# Shaping a nanobody interface against ribosomal protein uL14

The target is uL14 from *Elusimicrobium minutum*, a protein of the large ribosomal subunit. The site considered here is a surface of beta strands and adjoining loops, where charged side chains lie among hydrophobic ones.

Target sequence: MIQLRSIINVADNSGARKVQCFKVRGGHHRDIATLGDVIMCSVRDAIPTSSIKKGDVVRAVVVRVAREKRRKDGSYIRFDENAVCIINENGEPKGTRVFGPIARELRDKNFLKIISLAPEVI

The binder is a nanobody (VHH), a single antibody domain whose framework supports three variable loops, CDR1, CDR2 and CDR3.

Starting binder sequence: QVQLVESGGGVVQPGRSLRLSCAASGFTSSFIKMGWYRQAPGKQRELVASIIVAIDLTNYADSVKGRFTISRDNSKNTMYLQMNSLKPEDTAVYYCAKTRFYDDSNKRYWGQGTQVTVSS

The predicted pose of the binder on its target:
Amino acid sequence: MIQLRSIINVADNSGARKVQCFKVRGGHHRDIATLGDVIMCSVRDAIPTSSIKKGDVVRAVVVRVAREKRRKDGSYIRFDENAVCIINENGEPKGTRVFGPIARELRDKNFLKIISLAPEVI
Amino acid sequence: QVQLVESGGGVVQPGRSLRLSCAASGFTSSFIKMGWYRQAPGKQRELVASIIVAIDLTNYADSVKGRFTISRDNSKNTMYLQMNSLKPEDTAVYYCAKTRFYDDSNKRYWGQGTQVTVSS
């Protein structure tokens, strides 16, 4: 599960490599985030030449989770890691590429641009 | 209007301590992050320490981790940087800053700076 203070890998080419969650959007007192949730993060690690710098505040959407999530058909989905993509306030990706597979739940949450940038949706 | 005033800088010997203060007026709940930056001659300004207000999440540059501590006192609208085990490479002008999240920009408000010099 992604919780407040969790350190999470970034699965895009925005320039951020790791971020740390400090707020879960979408309701009062949310402290746990899952696939398709939007979170506010502080950049923990970034590519040195990036416009995104360590300590910056960014918005991100959860694209992979390392814990099993049961789907309505009874199947389970689990990734090797927790991962996010950096987005703007309109929900659009900051990067131009998404690395690795992302959960199809993002389509249900209307993150269609991120879906189009991913090599695989599972 | 946000105004930030740094104090507590000075000249000290290596291994000694200083405590910087940043007094702020016009503080509002719209600020997400508070922090300290420094700029050595001929170098770009760099983050030293920051705190995310909502959960007091601290972040430190690797070069100061374990030696510097950021803190704040909301009753006095004051932020502090405790600097222990100072080294000559810590010599810089130190700036306090507050960050707002405005239309995806990390807009920062700066103070005038306070000089810290570490030399034998």

Residues are numbered sequentially along each chain, without an antibody numbering scheme. Every structure and every effect on binding is computed, not measured, and reflects how a structure prediction model judges the interface.

Each variant makes replacements in the best design so far and is compared with it. At first that is the starting binder, which the model cannot place on the target with confidence.

## Positions across the three loops

Variant 1 changes aspartate 56 to glycine and leucine 57 to isoleucine, both in CDR2, and is expected to be a weaker binder. The first replacement removes a charge and frees the backbone, while the second moves a side-chain branch closer to it. Neither design has a reliable pose, so contacts cannot explain the loss, and the starting binder stays.

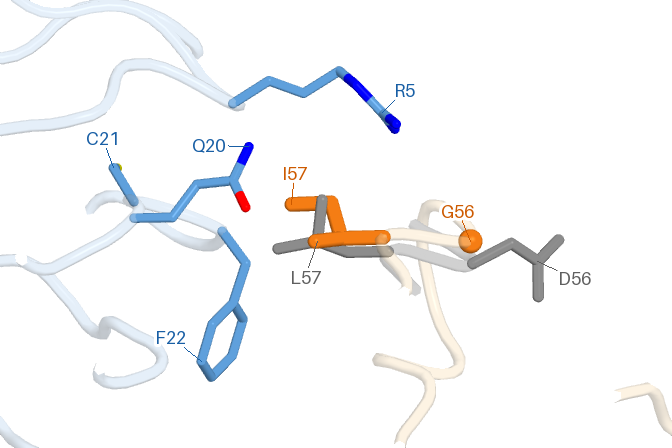
Leucine 57 to isoleucine and aspartate 56 to glycine, with old side chains in gray, new ones in orange, and target Arg5, Gln20, Cys21 and Phe22 in blue. Each close-up shows one of several predicted models, with close polar atoms joined by dashes; the text counts only contacts that most of the models share.

Variant 2 changes lysine 33 to asparagine in CDR1 and arginine 108 to tyrosine in CDR3. The modelled interaction is about the same. Two positive charges give way to neutral side chains, yet the binder's placement remains uncertain, and neither replacement is kept.

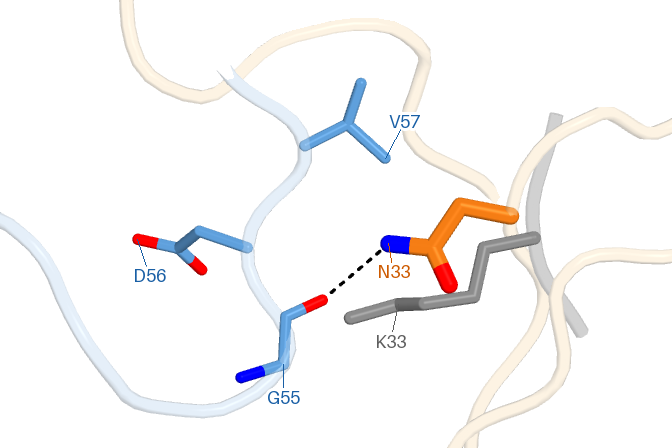
Lysine 33 to asparagine, shown with target Gly55, Asp56 and Val57.

In variant 3, phenylalanine 101 to isoleucine and aspartate 104 to histidine bring a predicted loss. CDR3 gives up a large hydrophobic ring and a negative charge together. With no dependable pose before or after, either could be responsible, and both original residues remain.

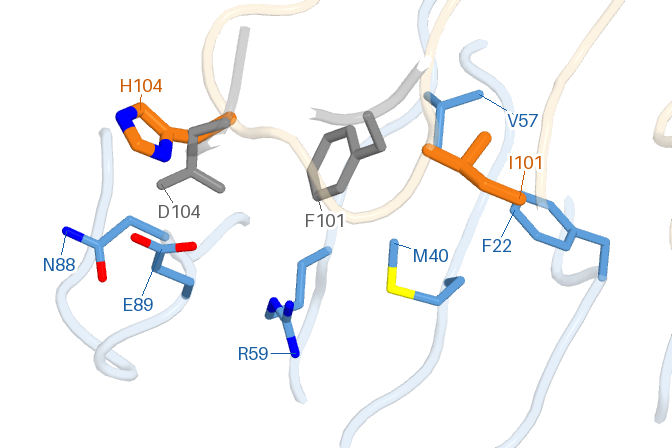
Phenylalanine 101 to isoleucine and aspartate 104 to histidine, with target Phe22, Met40, Val57, Arg59, Asn88 and Glu89.

Variant 4 also alters CDR3, changing threonine 99 to serine and asparagine 106 to glycine. The modelled interaction gets weaker, and the pair is dropped. Smaller side chains may leave the loop more flexible, but there is still no trustworthy pose against which to check that idea.

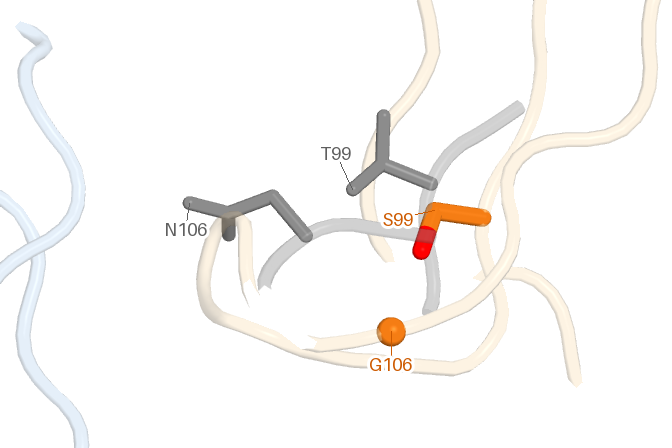
Asparagine 106 to glycine and threonine 99 to serine, with the old binder laid onto the new pose and no target residue near enough to draw.

## CDR1, CDR2 and the target's strands

Variant 5 combines lysine 33 to glutamine in CDR1 with aspartate 56 to glycine in CDR2. It is expected to be a stronger binder and becomes the best design so far.

The model now places the binder confidently. Its Gln33 forms a hydrogen bond to the backbone of target Gly55 and rests against target Val57, while its Gly56 only grazes target Arg5. Glutamine offers a neutral amide on a fairly long arm, which may suit an exposed stretch of backbone. The two replacements arrive together, however, so neither can take sole credit.

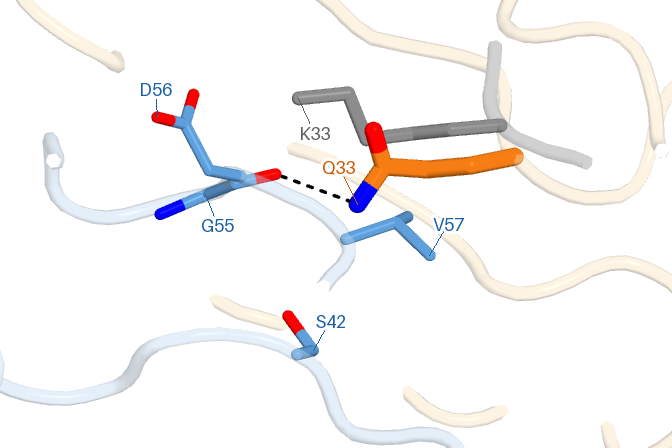
Lysine 33 to glutamine, shown with target Ser42, Gly55, Asp56 and Val57.

Variant 6 changes isoleucine 55 to valine in CDR2 and lysine 107 to tyrosine in CDR3. The result is a large predicted gain, and both are carried forward.

Binder Ile55 lies against target Arg5 and Phe22. The smaller valine gives up that packing but keeps the hydrogen bond from its own backbone to Arg5. Binder position 107 has no lasting contact with either side chain.

Elsewhere, binder Phe101 gains contact with target Val58, and binder Lys65 comes near the similarly charged target Arg44 and Lys54. Binder Gln33 leaves target Val57, while binder Leu47 and Arg108 lose their contacts with target Gly55. The binder seems to settle differently, though these shifts do not readily explain so large a gain.

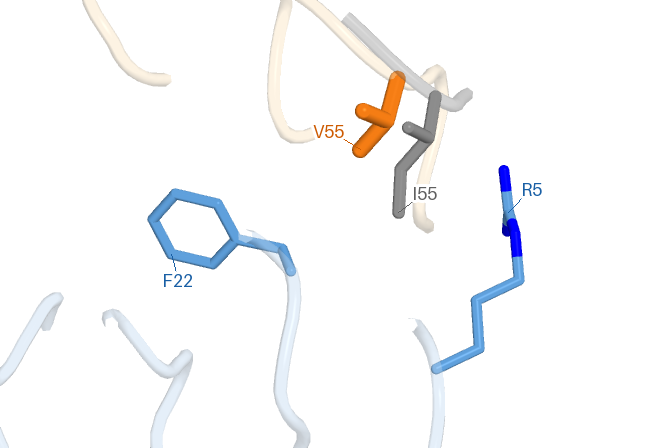
Isoleucine 55 to valine, shown with target Arg5 and Phe22.

Variant 7 changes valine 53 to proline and valine 55 back to isoleucine. The modelled interaction gets much weaker, so both valines stay. Binder Val53 has no steady contact and Val55 bonds to target Arg5 through its backbone, yet the new design can no longer be placed reliably. Proline restricts the backbone and isoleucine adds bulk, so together they may distort CDR2.

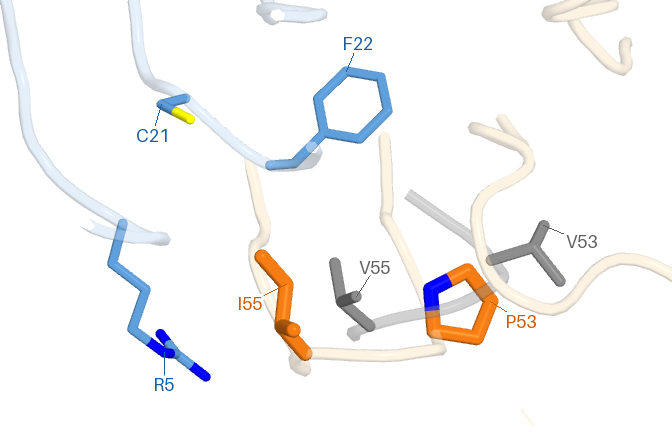
Valine 55 to isoleucine and valine 53 to proline, with target Arg5, Cys21 and Phe22.

With glutamine 33 to asparagine and valine 53 to isoleucine, variant 8 shows a large predicted loss and is set aside. Its pose is uncertain too. Asparagine keeps the amide but is one carbon shorter, so it may fail to reach the backbone of target Gly55. Extra bulk at binder position 53 could also disturb CDR2.

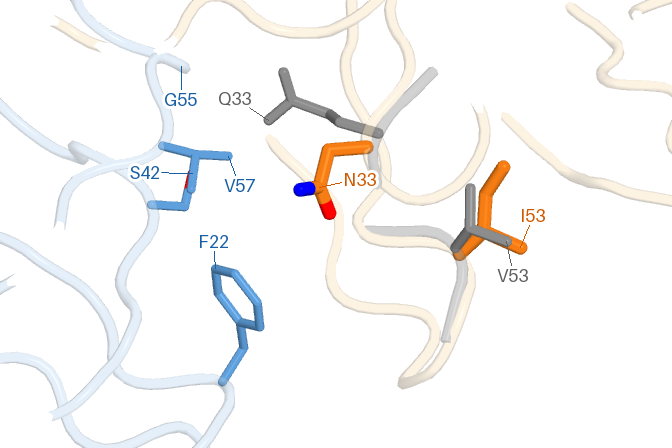
Glutamine 33 to asparagine and valine 53 to isoleucine, with target Phe22, Ser42, Gly55 and Val57.

Variant 9 pairs glutamine 33 to asparagine with arginine 108 to tyrosine. It is expected to be a much weaker binder and is not kept. In the best design so far, Gln33 bonds to target Gly55 and Arg108 forms a salt bridge with target Asp56. Tyrosine cannot supply that charge, and no convincing pose remains. The same new residues make little difference in variant 2, perhaps because the starting binder has no settled interface to lose.

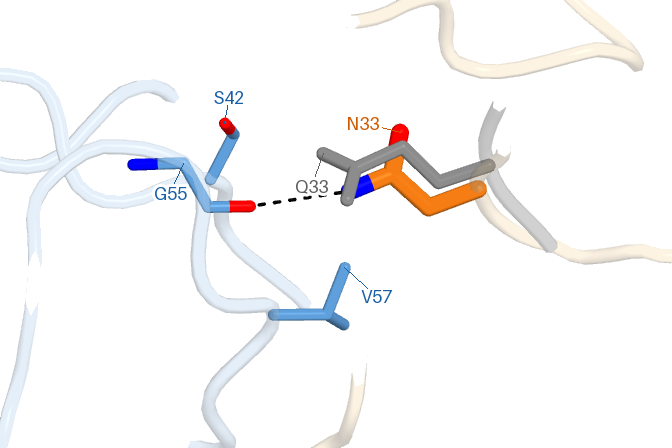
Glutamine 33 to asparagine, shown with target Ser42, Gly55 and Val57.

## The CDR2 backbone beside target Arg5

Variant 10 changes valine 53 to proline and valine 55 to glycine. The modelled interaction probably gets weaker, and the best design so far stands.

Binder Pro53 makes no steady contact, and binder Gly55 keeps the backbone bond to target Arg5. The binder's Gly56 adds its own backbone bond to that arginine, and its Ile52 and Leu57 meet target Ser42 and Phe22, respectively. Binder Lys65 moves away from the target's positive charges, but binder Phe101 loses target Val58. Added contacts evidently need not improve a prediction. The surviving pose also suggests that proline alone does not account for variant 7.

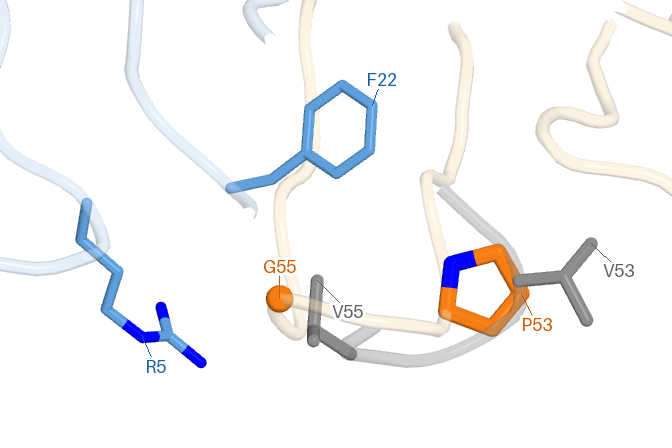
Valine 55 to glycine and valine 53 to proline, with target Arg5 and Phe22.

In variant 11, valine 55 to glycine and glycine 56 to aspartate give a slight predicted loss and are not retained. The backbone bond from binder position 55 to target Arg5 persists, as it needs no particular side chain. The new aspartate only brushes that arginine and forms no salt bridge. Binder Ile52 gains contact with target Ser42 and binder Lys65 draws away from target Lys54, neither of which explains the small decline.

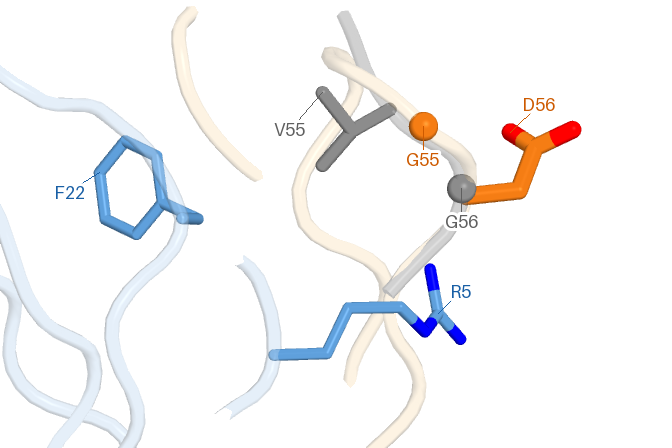
Valine 55 to glycine and glycine 56 to aspartate, with target Arg5 and Phe22.

## CDR3, CDR1 and the hydrophobic patch

Variant 12 changes phenylalanine 101 to valine and arginine 108 to histidine. It is expected to be a weaker binder and is dropped. Binder Phe101 spans target Met40, Val57 and Val58, whereas valine reaches only Val57. Histidine, shorter than arginine and mostly neutral, trades the salt bridge with target Asp56 for a glancing touch. Either loss could matter, and a new hydrogen bond from the backbone of binder Thr58 to target Arg44 apparently does not compensate.

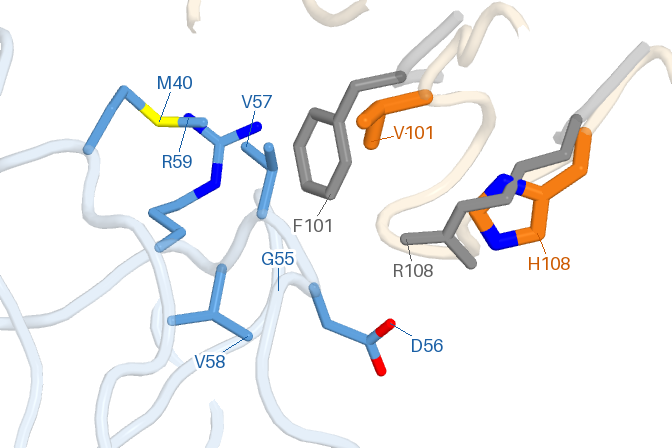
Phenylalanine 101 to valine and arginine 108 to histidine, with target Met40 and the stretch from Gly55 to Arg59.

Variant 13 makes the replacements isoleucine 32 to serine and phenylalanine 101 to methionine. The predicted loss is large, and neither is adopted. Binder Ile32 ordinarily sits on target Phe22 and Val57, sharing the latter with binder Phe101. Serine is small and polar, and methionine lacks a rigid, flat ring. Poorer coverage of this hydrophobic patch may be why the pose becomes uncertain.

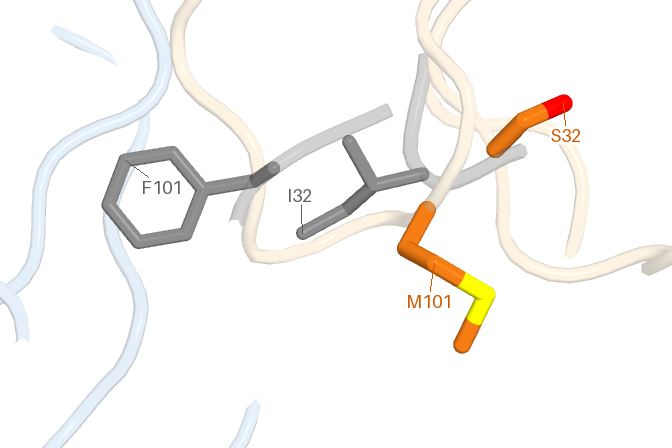
Phenylalanine 101 to methionine and isoleucine 32 to serine, with the old binder laid onto the new pose and no target residue near enough to draw.

## Around the polar contacts

Variant 14 changes glutamine 33 to aspartate in CDR1 and asparagine 59 to glutamate in CDR2. The modelled interaction gets far weaker, so both amides stay. Binder Asn59 hydrogen-bonds to target Ser42, Arg44 and the backbone of Val43, while binder Gln33 bonds to the backbone of target Gly55. Unlike amides, charged carboxylates cannot donate hydrogen bonds. This may explain why the variant has no reliable pose despite the target's nearby positive charges.

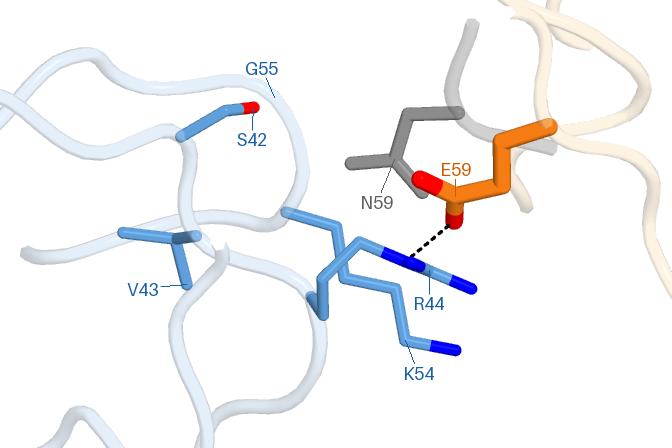
Asparagine 59 to glutamate, shown with target Ser42, Val43, Arg44, Lys54 and Gly55.

Variant 15 changes methionine 34 to valine in CDR1 and tyrosine 107 to glutamate in CDR3. A slight predicted gain makes it the best design so far. Neither position touches the target consistently, before or after, so direct contacts offer no explanation. An indirect effect is possible, since the two adjoin binder Gln33 and Arg108, respectively.

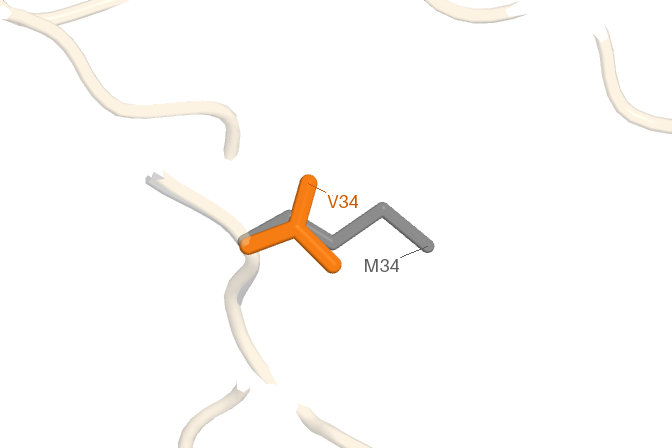
Methionine 34 to valine, with no target residue near enough to draw.

Variant 16 changes leucine 57 to tryptophan and asparagine 59 to glutamate, both in CDR2. It is expected to be a much weaker binder and is not kept.

Binder Leu57 rests on target Arg5 and Gln20, and tryptophan extends that contact to target Leu4, Cys21 and Phe22. Binder Glu59 forms salt bridges with target Arg44 and Lys54, but the asparagine's bonds to target Ser42 and Val43 disappear. So do the backbone bonds from binder Val55 to target Arg5 and from binder Tyr60 to target Lys54, along with binder Leu47's packing on that lysine. The larger side chains may win their contacts by pushing the surrounding backbone out of position.

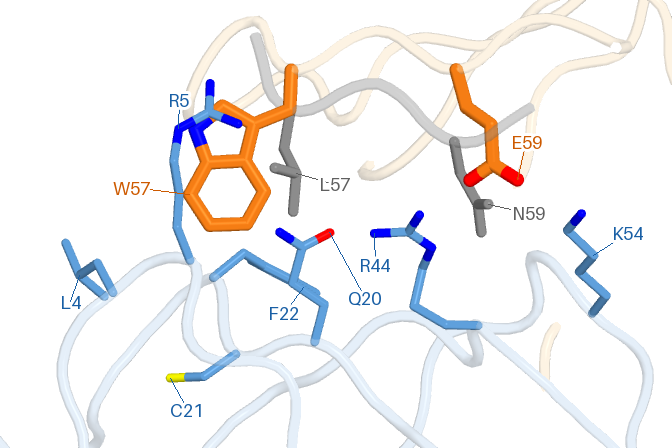
Leucine 57 to tryptophan and asparagine 59 to glutamate, with target Leu4, Arg5, Gln20, Cys21, Phe22, Arg44 and Lys54.

## The whole interface

Variant 15 is the best design overall. It has a confidently modelled interface and is expected to be a much stronger binder than the start. It carries Gln33 and Gly56 from variant 5, Val55 from variant 6, and its own Val34 and Glu107.

Final binder sequence: QVQLVESGGGVVQPGRSLRLSCAASGFTSSFIQVGWYRQAPGKQRELVASIIVAVGLTNYADSVKGRFTISRDNSKNTMYLQMNSLKPEDTAVYYCAKTRFYDDSNERYWGQGTQVTVSS

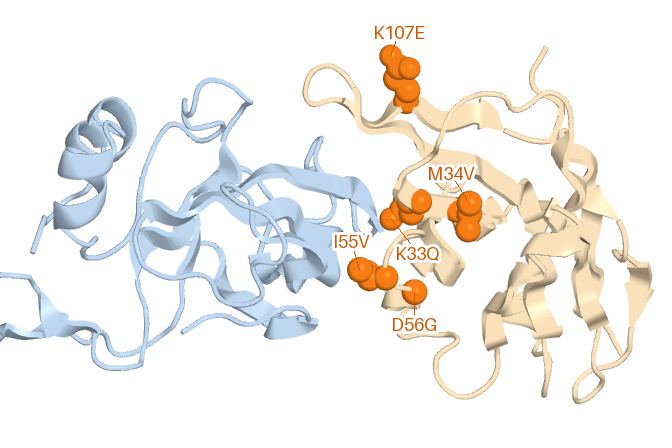
The final complex, with the target in pale blue, the binder in pale orange, and side chains that differ from the start as orange spheres.

The predictions favor a binder that covers the target's hydrophobic patch of Phe22, Met40, Val57 and Val58, using an aromatic ring at binder position 101 and aliphatic side chains at 32 and 52. Around it they favor neutral amides, with binder Gln33 reaching the backbone of target Gly55 and binder Asn59 engaging target Ser42 and Val43. Binder Asn106 likewise bonds to the backbone of target Val57.

The favored design pairs binder Arg108 with target Asp56, binder Asp104 with target Arg59, and binder Asp62 with target Lys54. Framework Leu47 and Tyr60 also hold that lysine, although no variant tests them, Asp62 or Ile52. Beside target Arg5, the predictions prefer binder Val55, Gly56 and Leu57, with the backbone hydrogen bond intact.

Because the replacements come in pairs, advice on any single position is an inference. With that limit, the predictions argue against shrinking the binder's hydrophobic side chains at 32 and 101, shortening Gln33, placing acids at 33 or 59, removing the charge at 108, or adding bulk to CDR2 at the expense of backbone hydrogen bonds.